# Shaping a minibinder against a DUF982 domain-containing protein

The surface this binder covers on its target, a DUF982 domain-containing protein, consists of two helical stretches and the acidic loop between them. The binder, a 76-residue miniprotein, meets it mainly with one helix, helped by a nearby strand.

Target sequence: MNTPWTKPVVISIGDPPVETAIETTQGAAWAMIEDWPVEDGTALDRALTVCAAVDAGKSKPEDARKAFVEAAKEAHILVRA

Starting binder sequence: SNIQVIEIQIKELRIKVEYDPNREILWVYTAIKGEEFVLQKEWGPSPKNRVRFKRFKRFLGQLAKKYGVPLITRTV

This is the structural model for those sequences.
């Protein structure tokens, strides 16, 4: 399910870093897979797990948003939540 | 080359991810069951592709668990 979150999460990602608004669970999963600046992390692992659970219909999209914010904090790339 | 492959099938949808550790190239394919795979995304040579492949494996593994299907792995 690619339901928009009630509020976007803005992160600074890429090389060079660019402020990017993430609005959906799928967008979050792609960001974490494709260009995440840290290789491993507890919050990163949890966020990937919750995103998969949302895609499977087992968790709410807002749960993925919360987990993604924590992963962005862990990676020091959170701009605005 | 020893291309590493992971594959999952959820209902009629098949997803295949291939990683060439020598060239550091990563591919994602999809197919409808019984049909040929279609390339959806390719990342050209990059050391980042090892980590991307690891994250794909983790993500698809969680999806496999949620749907109760196996994650198939092989080397070609």
């Amino acid at each position: 399910m690619n339901t928009p979150w009630t509020k976007p999460v803005v992160i600074s990602i890429g090389d060079p870093p660019v402020e990017t608004a993430i609005e959906t669970t799928q967008g979050a999963a792609w960001a974490m897979i494709e260009d995440w600046p840290v290789e491993d992390g507890t919050a990163l692992d949890r966020a990937l797990t919750v995103c998969a659970a949302v895609d499977a219909g087992k968790s709410k999209p807002e749960d993925a948003r919360k987990a993604f914010v924590e992963a962005a904090k862990e990676a020091h790339i959170l701009v605005r939540a | 080359s020893n291309i590493q492959v992971i594959e999952i099938q959820i209902k009629e949808l098949r997803i295949k991810v291939e990683y060439d550790p020598n060239r550091e190239i990563l591919w994602v394919y999809t197919a409808i069951k019984g049909e040929e795979f279609v390339l959806q995304k390719e990342w050209g040579p990059s050391p980042k592709n090892r980590v991307r492949f690891k994250r794909f494996k983790r993500f698809l593994g969680q999806l496999a668990k949620k749907y109760g299907v196996p994650l198939i792995t092989r080397t070609v």

All structures and binding effects here are model predictions, and experiments might show something different. Each variant is made from, and compared with, the working design, meaning the best design so far.

## The helix beside target Glu34 and Asp35

Arg52, on the binder's helix, rests against target Glu34, hydrogen-bonds to its backbone and forms a salt bridge with target Asp35. Does R52F leave the binder's affinity intact?

Prediction: No, affinity drops sharply. The variant cannot be placed reliably on the target, but a likely reason is that phenylalanine supplies neither the charge nor the hydrogen bond.

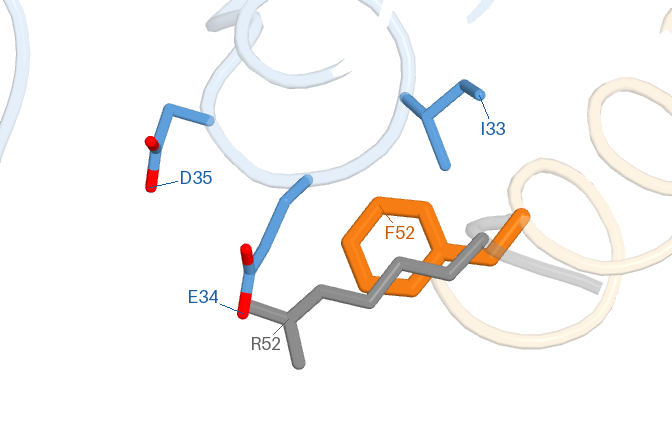
R52F beside target Ile33, Glu34 and Asp35, with the old side chain gray, the new one orange and target residues blue. The close-ups each come from a single predicted structure, whose polar contacts are dashed; only those that persist from model to model count as bonds in the text.

Should we expect R52Q, which offers those same target residues a polar amide, to leave binding intact or change it?

Prediction: Change it, much for the worse. No dependable bound structure emerges. Glutamine can donate hydrogen bonds but is shorter and neutral, suggesting that polarity alone is not enough.

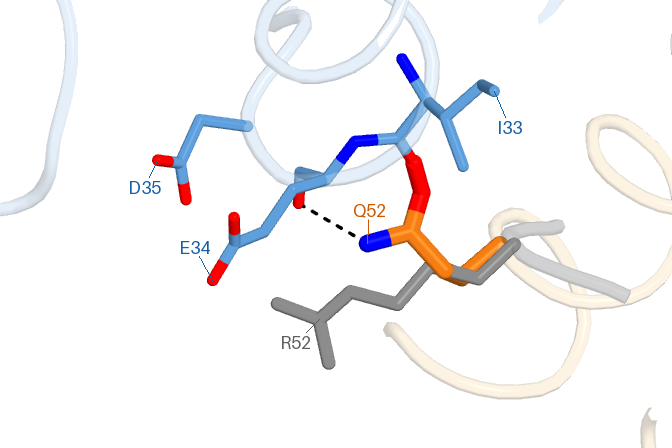
R52Q near target Ile33, Glu34 and Asp35.

## The patch between the target's helices

Binder Phe59 reaches from the helix to target Ala29, Ile33, Cys51 and Ala52. With F59K, does the binder become less sticky toward the target?

Prediction: Yes, far less sticky. Its placement becomes uncertain, plausibly because lysine brings a charge into a nonpolar patch.

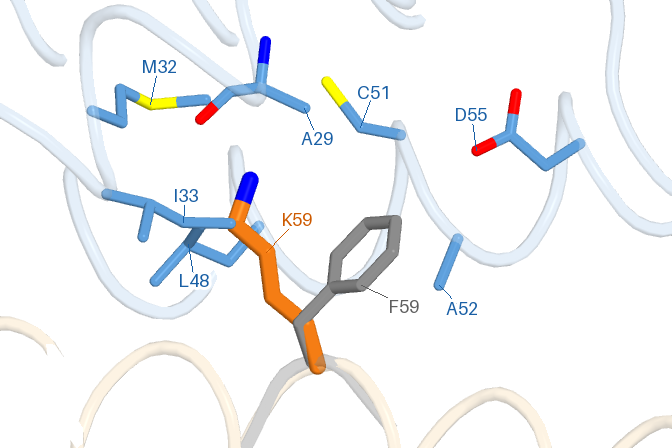
F59K, overlaid on the working design's pose, among target Ala29, Ile33, Cys51 and Ala52.

Is there any binding penalty from F59N, which replaces the same ring with an uncharged side chain?

Prediction: Yes, a heavy penalty. The binding geometry is again unresolved. Small, polar asparagine probably cannot fill the ring's space, so charge is unlikely to be the whole problem.

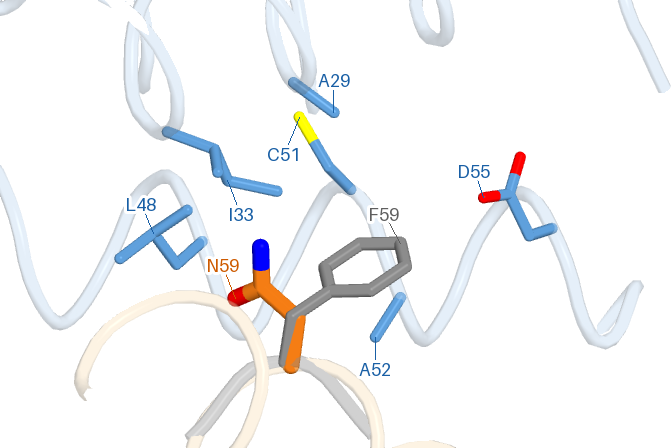
F59N, overlaid on the working design's pose, among target Ala29, Ile33, Cys51 and Ala52.

One helical turn from Phe59 and its nonpolar partners, binder Gln62 touches target Thr49. Would F59E with Q62E make the binder better?

Prediction: Probably not; it looks much worse. No trustworthy complex results. The mutations cannot be separated, though losing the hydrophobic ring could explain all three outcomes at position 59.

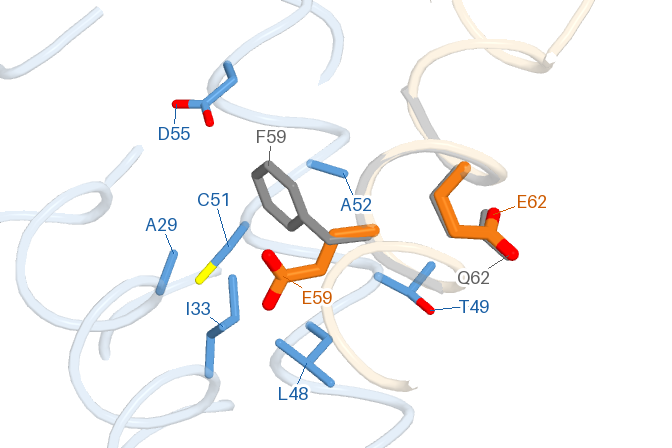
F59E and Q62E, overlaid on the working design's pose, near target Ile33, Thr49 and Ala52.

## Along the helix, from target Asp35 to Thr49

The working design is still the starting one, with Arg52 on target Glu34 and Asp35, and Gln62 on target Thr49. In which direction does R52L with Q62S push binding?

Prediction: Downward. The new contacts are uncertain. Leucine cannot reproduce arginine's polar bonds, a plausible cause, although serine's share is unknown.

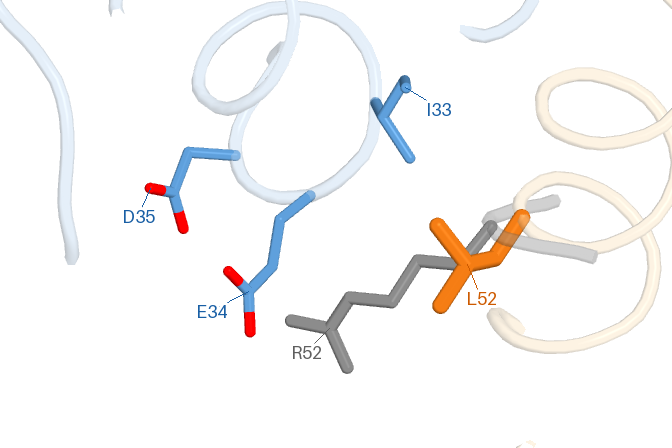
R52L, from the variant also carrying Q62S, beside target Ile33, Glu34 and Asp35.

Does R52L with Q62H, which instead puts a ring at the position facing target Thr49, leave affinity intact?

Prediction: No, affinity drops. This variant also lacks a reliable placement. Suspicion falls on the shared leucine, but neither pair isolates it.

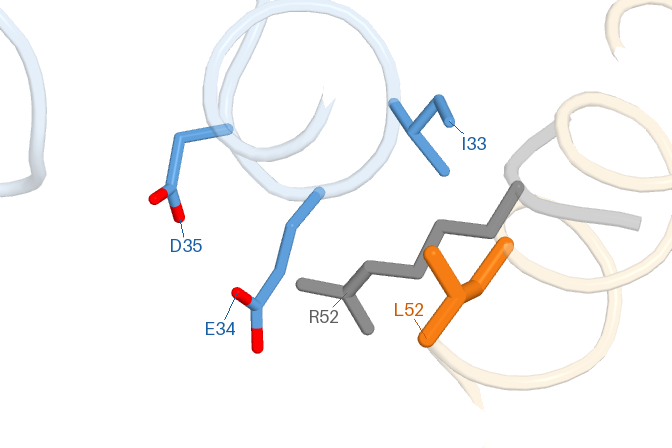
R52L, from the variant also carrying Q62H, beside target Ile33, Glu34 and Asp35.

Binder Arg58 lies against target Asp45 and forms a salt bridge with it. Should we expect R58F, together with Q62T opposite target Thr49, to leave binding intact or change it?

Prediction: Change it, for the better. Binder Phe58 contacts target Asp45 and Leu48, while binder Thr62 touches target Thr49 and Ala52. Added nonpolar contact may outweigh losing both the salt bridge and a hydrogen bond from binder Arg55 to target Glu39's backbone. Neither mutation can take sole credit, and both enter the working design.

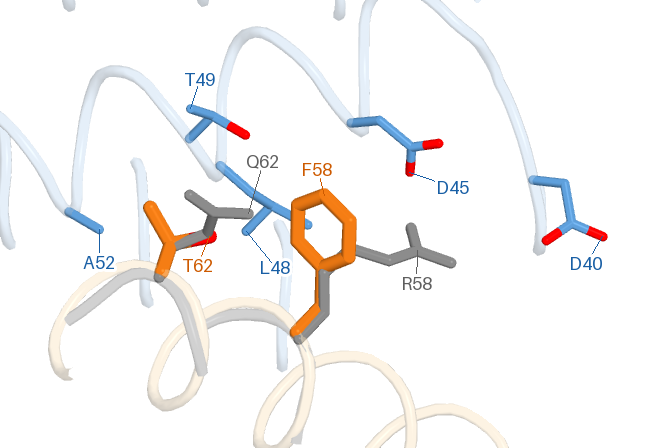
R58F and Q62T facing target Asp45, Leu48, Thr49 and Ala52.

In this new working design, Arg52 still holds target Glu34 and Asp35. With R52L alone, does the binder become less sticky?

Prediction: Yes, far less sticky. No bound arrangement is convincing. Aromatic, polar and aliphatic replacements all fare poorly, suggesting that this site needs arginine's combination of reach, charge and hydrogen bonding.

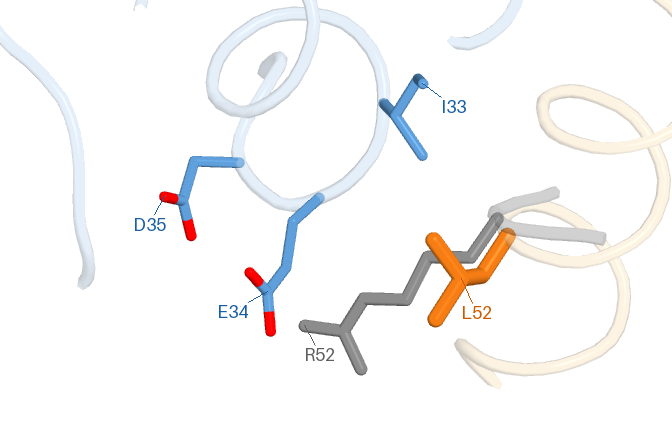
R52L beside target Ile33, Glu34 and Asp35.

## The sheet near target Trp30

Val28, on the binder's third strand, makes no consistent contact with the target. Is there any binding penalty from V28L?

Prediction: None; it is a large bonus. Leucine, one carbon longer, reaches target Trp30 and probably helps bury its ring. Elsewhere, binder Arg55 gains contact with target Trp36, while binder Lys66 loses contact with target Lys58. V28L joins the working design.

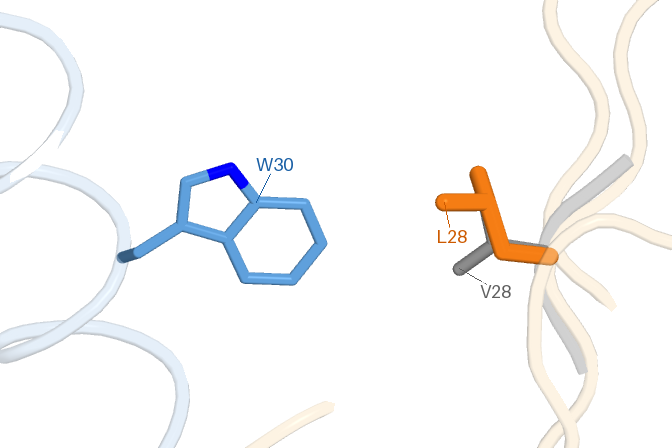
V28L next to target Trp30.

## Around the target's acidic loop

Arg55, on the binder's helix, hydrogen-bonds to the backbone of target Met32, Trp36 and Val38, and leans on target Ile33 and Trp36. Would R55I make the binder better?

Prediction: Probably not; it looks much worse. The complex becomes poorly defined. Arginine can donate hydrogen bonds to several backbone carbonyls at once, so isoleucine likely removes an anchor.

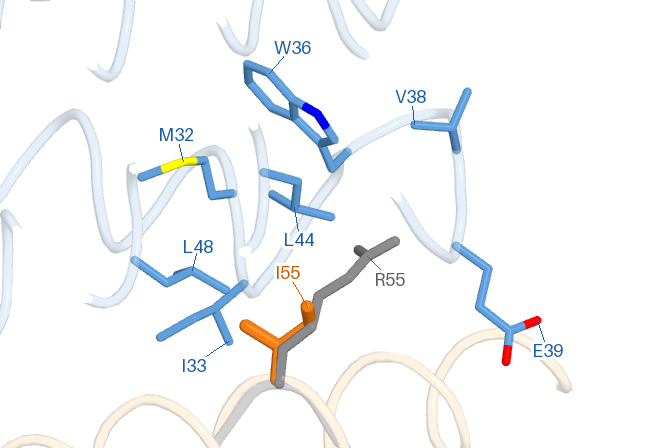
R55I, overlaid on the working design's pose, near target Met32, Ile33, Trp36 and Val38.

On the same helix, binder Lys54 forms salt bridges with target Glu39 and Asp40, and binder Leu63 touches target Ala52 and Asp55. In which direction does K54G with L63R push binding?

Prediction: Steeply downward. With no reliable structure, either mutation could be responsible. Glycine removes the salt bridges and tends to loosen helices, while arginine may crowd leucine's spot.

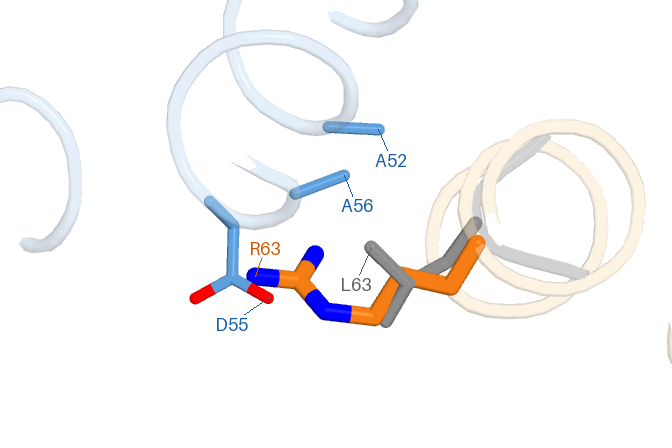
L63R, overlaid on the working design's pose, beside target Ala52, Asp55 and Ala56.

Binder Arg50, early in the helix, also forms a salt bridge with target Glu39. Does R50E leave affinity intact?

Prediction: No, affinity drops sharply. Binder Glu50 makes no lasting target contact, and binder Arg55 loses its hydrogen bond and packing with target Trp36. The reversed charge probably repels the acidic loop, disturbing neighboring contacts too.

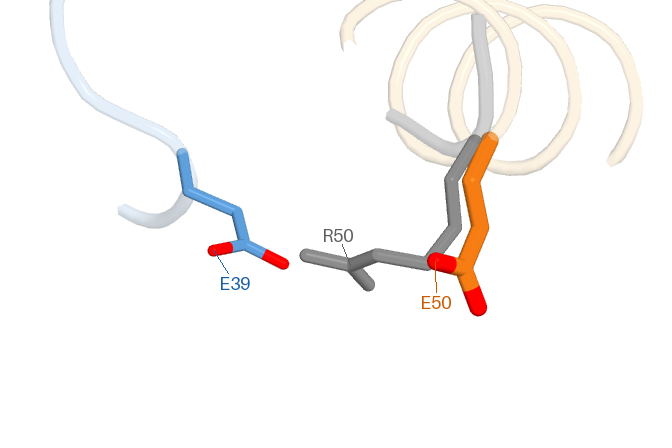
R50E near target Glu39.

## The helix opposite target Ala53 and Ala56

Binder Lys66, late in the helix, rests on target Ala53 and Ala56. Should we expect K66F to leave binding intact or change it?

Prediction: Change it, for the better. Phenylalanine keeps both contacts and adds target Thr49, Ala52 and Lys58. Binder Phe59 also gains contact with target Leu48, and binder Tyr67 gains a hydrogen bond to target Asp55. This alanine-rich surface seems to suit a hydrophobic side chain better than a charged one. K66F is carried forward.

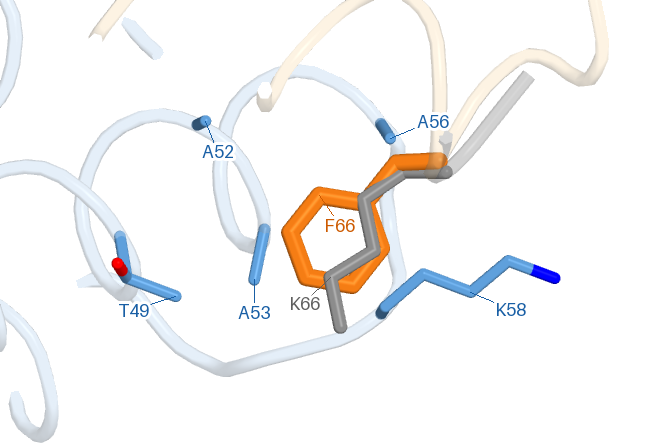
K66F against target Thr49, Ala52, Ala53, Ala56 and Lys58.

## Around the rim of the interface

Binder Gly44 sits in a loop without steady target contact, while binder Val51, on the helix, touches target Glu39. With G44D and V51I, does the binder become less sticky?

Prediction: No, it is about equally sticky. The aspartate finds no regular partner and the isoleucine keeps valine's contact, which probably explains the tie. Neither mutation is kept.

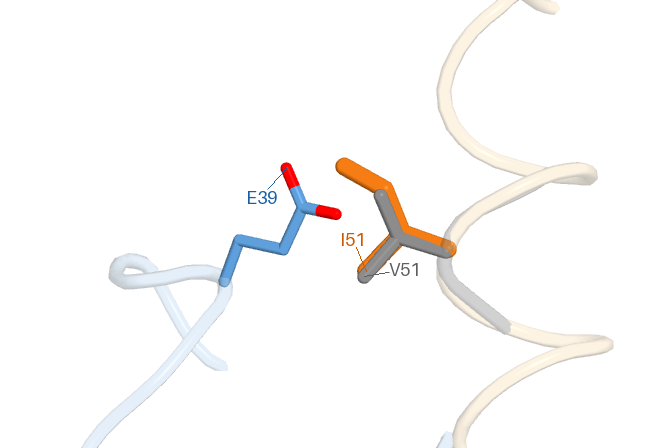
V51I beside target Glu39.

Trp43, on the binder's fourth strand, lies against target Trp30 and Glu34 and hydrogen-bonds to the latter. Is there any binding penalty from W43Y?

Prediction: None to speak of, and no bonus either. Tyrosine loses contact with target Trp30 but keeps both interactions with target Glu34, which may be enough. The working design retains Trp43.

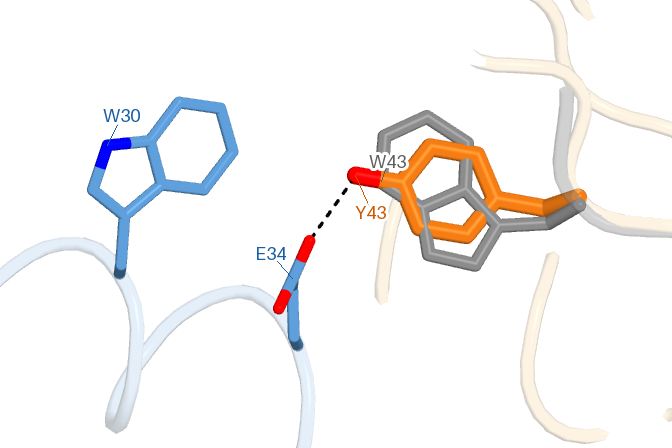
W43Y beside target Trp30 and Glu34.

Binder Phe66 spans target Thr49, Ala52, Ala53, Ala56 and Lys58. Would F66L make the binder better?

Prediction: Probably not; it looks essentially unchanged. Leucine touches only the three alanines, suggesting that covering them matters more than having an aromatic ring. Phe66 stays.

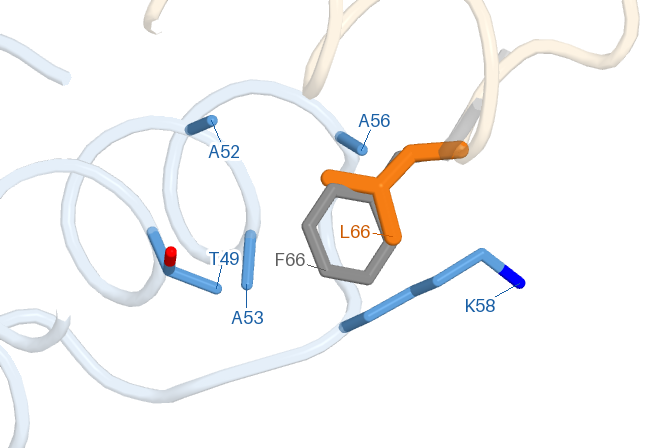
F66L with target Thr49, Ala52, Ala53, Ala56 and Lys58.

## The whole interface

The best design overall carries V28L, R58F, Q62T and K66F. It is predicted to bind far better than the starting design, and its interface is modelled with confidence.

Final binder sequence: SNIQVIEIQIKELRIKVEYDPNREILWLYTAIKGEEFVLQKEWGPSPKNRVRFKRFKFFLGTLAKFYGVPLITRTV

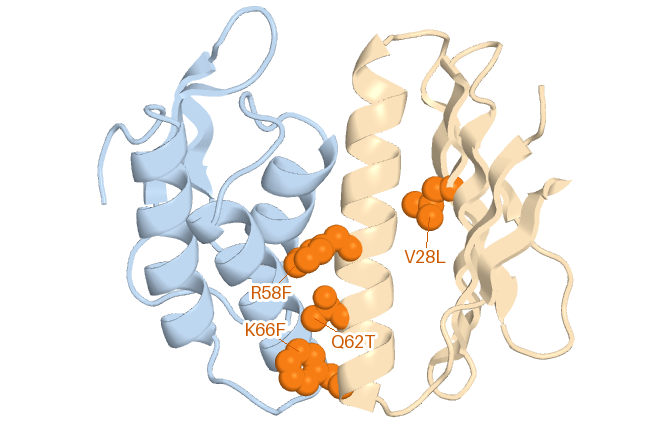
The final complex, with the target pale blue, the binder pale orange and side chains that differ from the start as orange spheres.

Near the target's acidic loop, the predictions favor positive side chains. Binder Arg50 and Lys54 pair with target Glu39, binder Arg52 pairs with target Asp35, and binder Arg55 grips the target's backbone.

Over the target's helices, they favor hydrophobic coverage: binder Leu28 on target Trp30, binder Phe59 between the helices, and phenylalanine or leucine at binder position 66 over the target's alanines. Binder Phe58 and Thr62 are favored as a pair, even at the cost of a salt bridge. At binder position 43, either tryptophan or tyrosine supplies a ring that hydrogen-bonds to target Glu34.

The predictions argue against a negative charge at binder position 50, neutral replacements for binder Arg52 or Arg55, polar or charged replacements for binder Phe59, and K54G combined with L63R. Overall, they favor a binder that meets the loop with positive charge and covers the helices with nonpolar side chains long enough to reach them.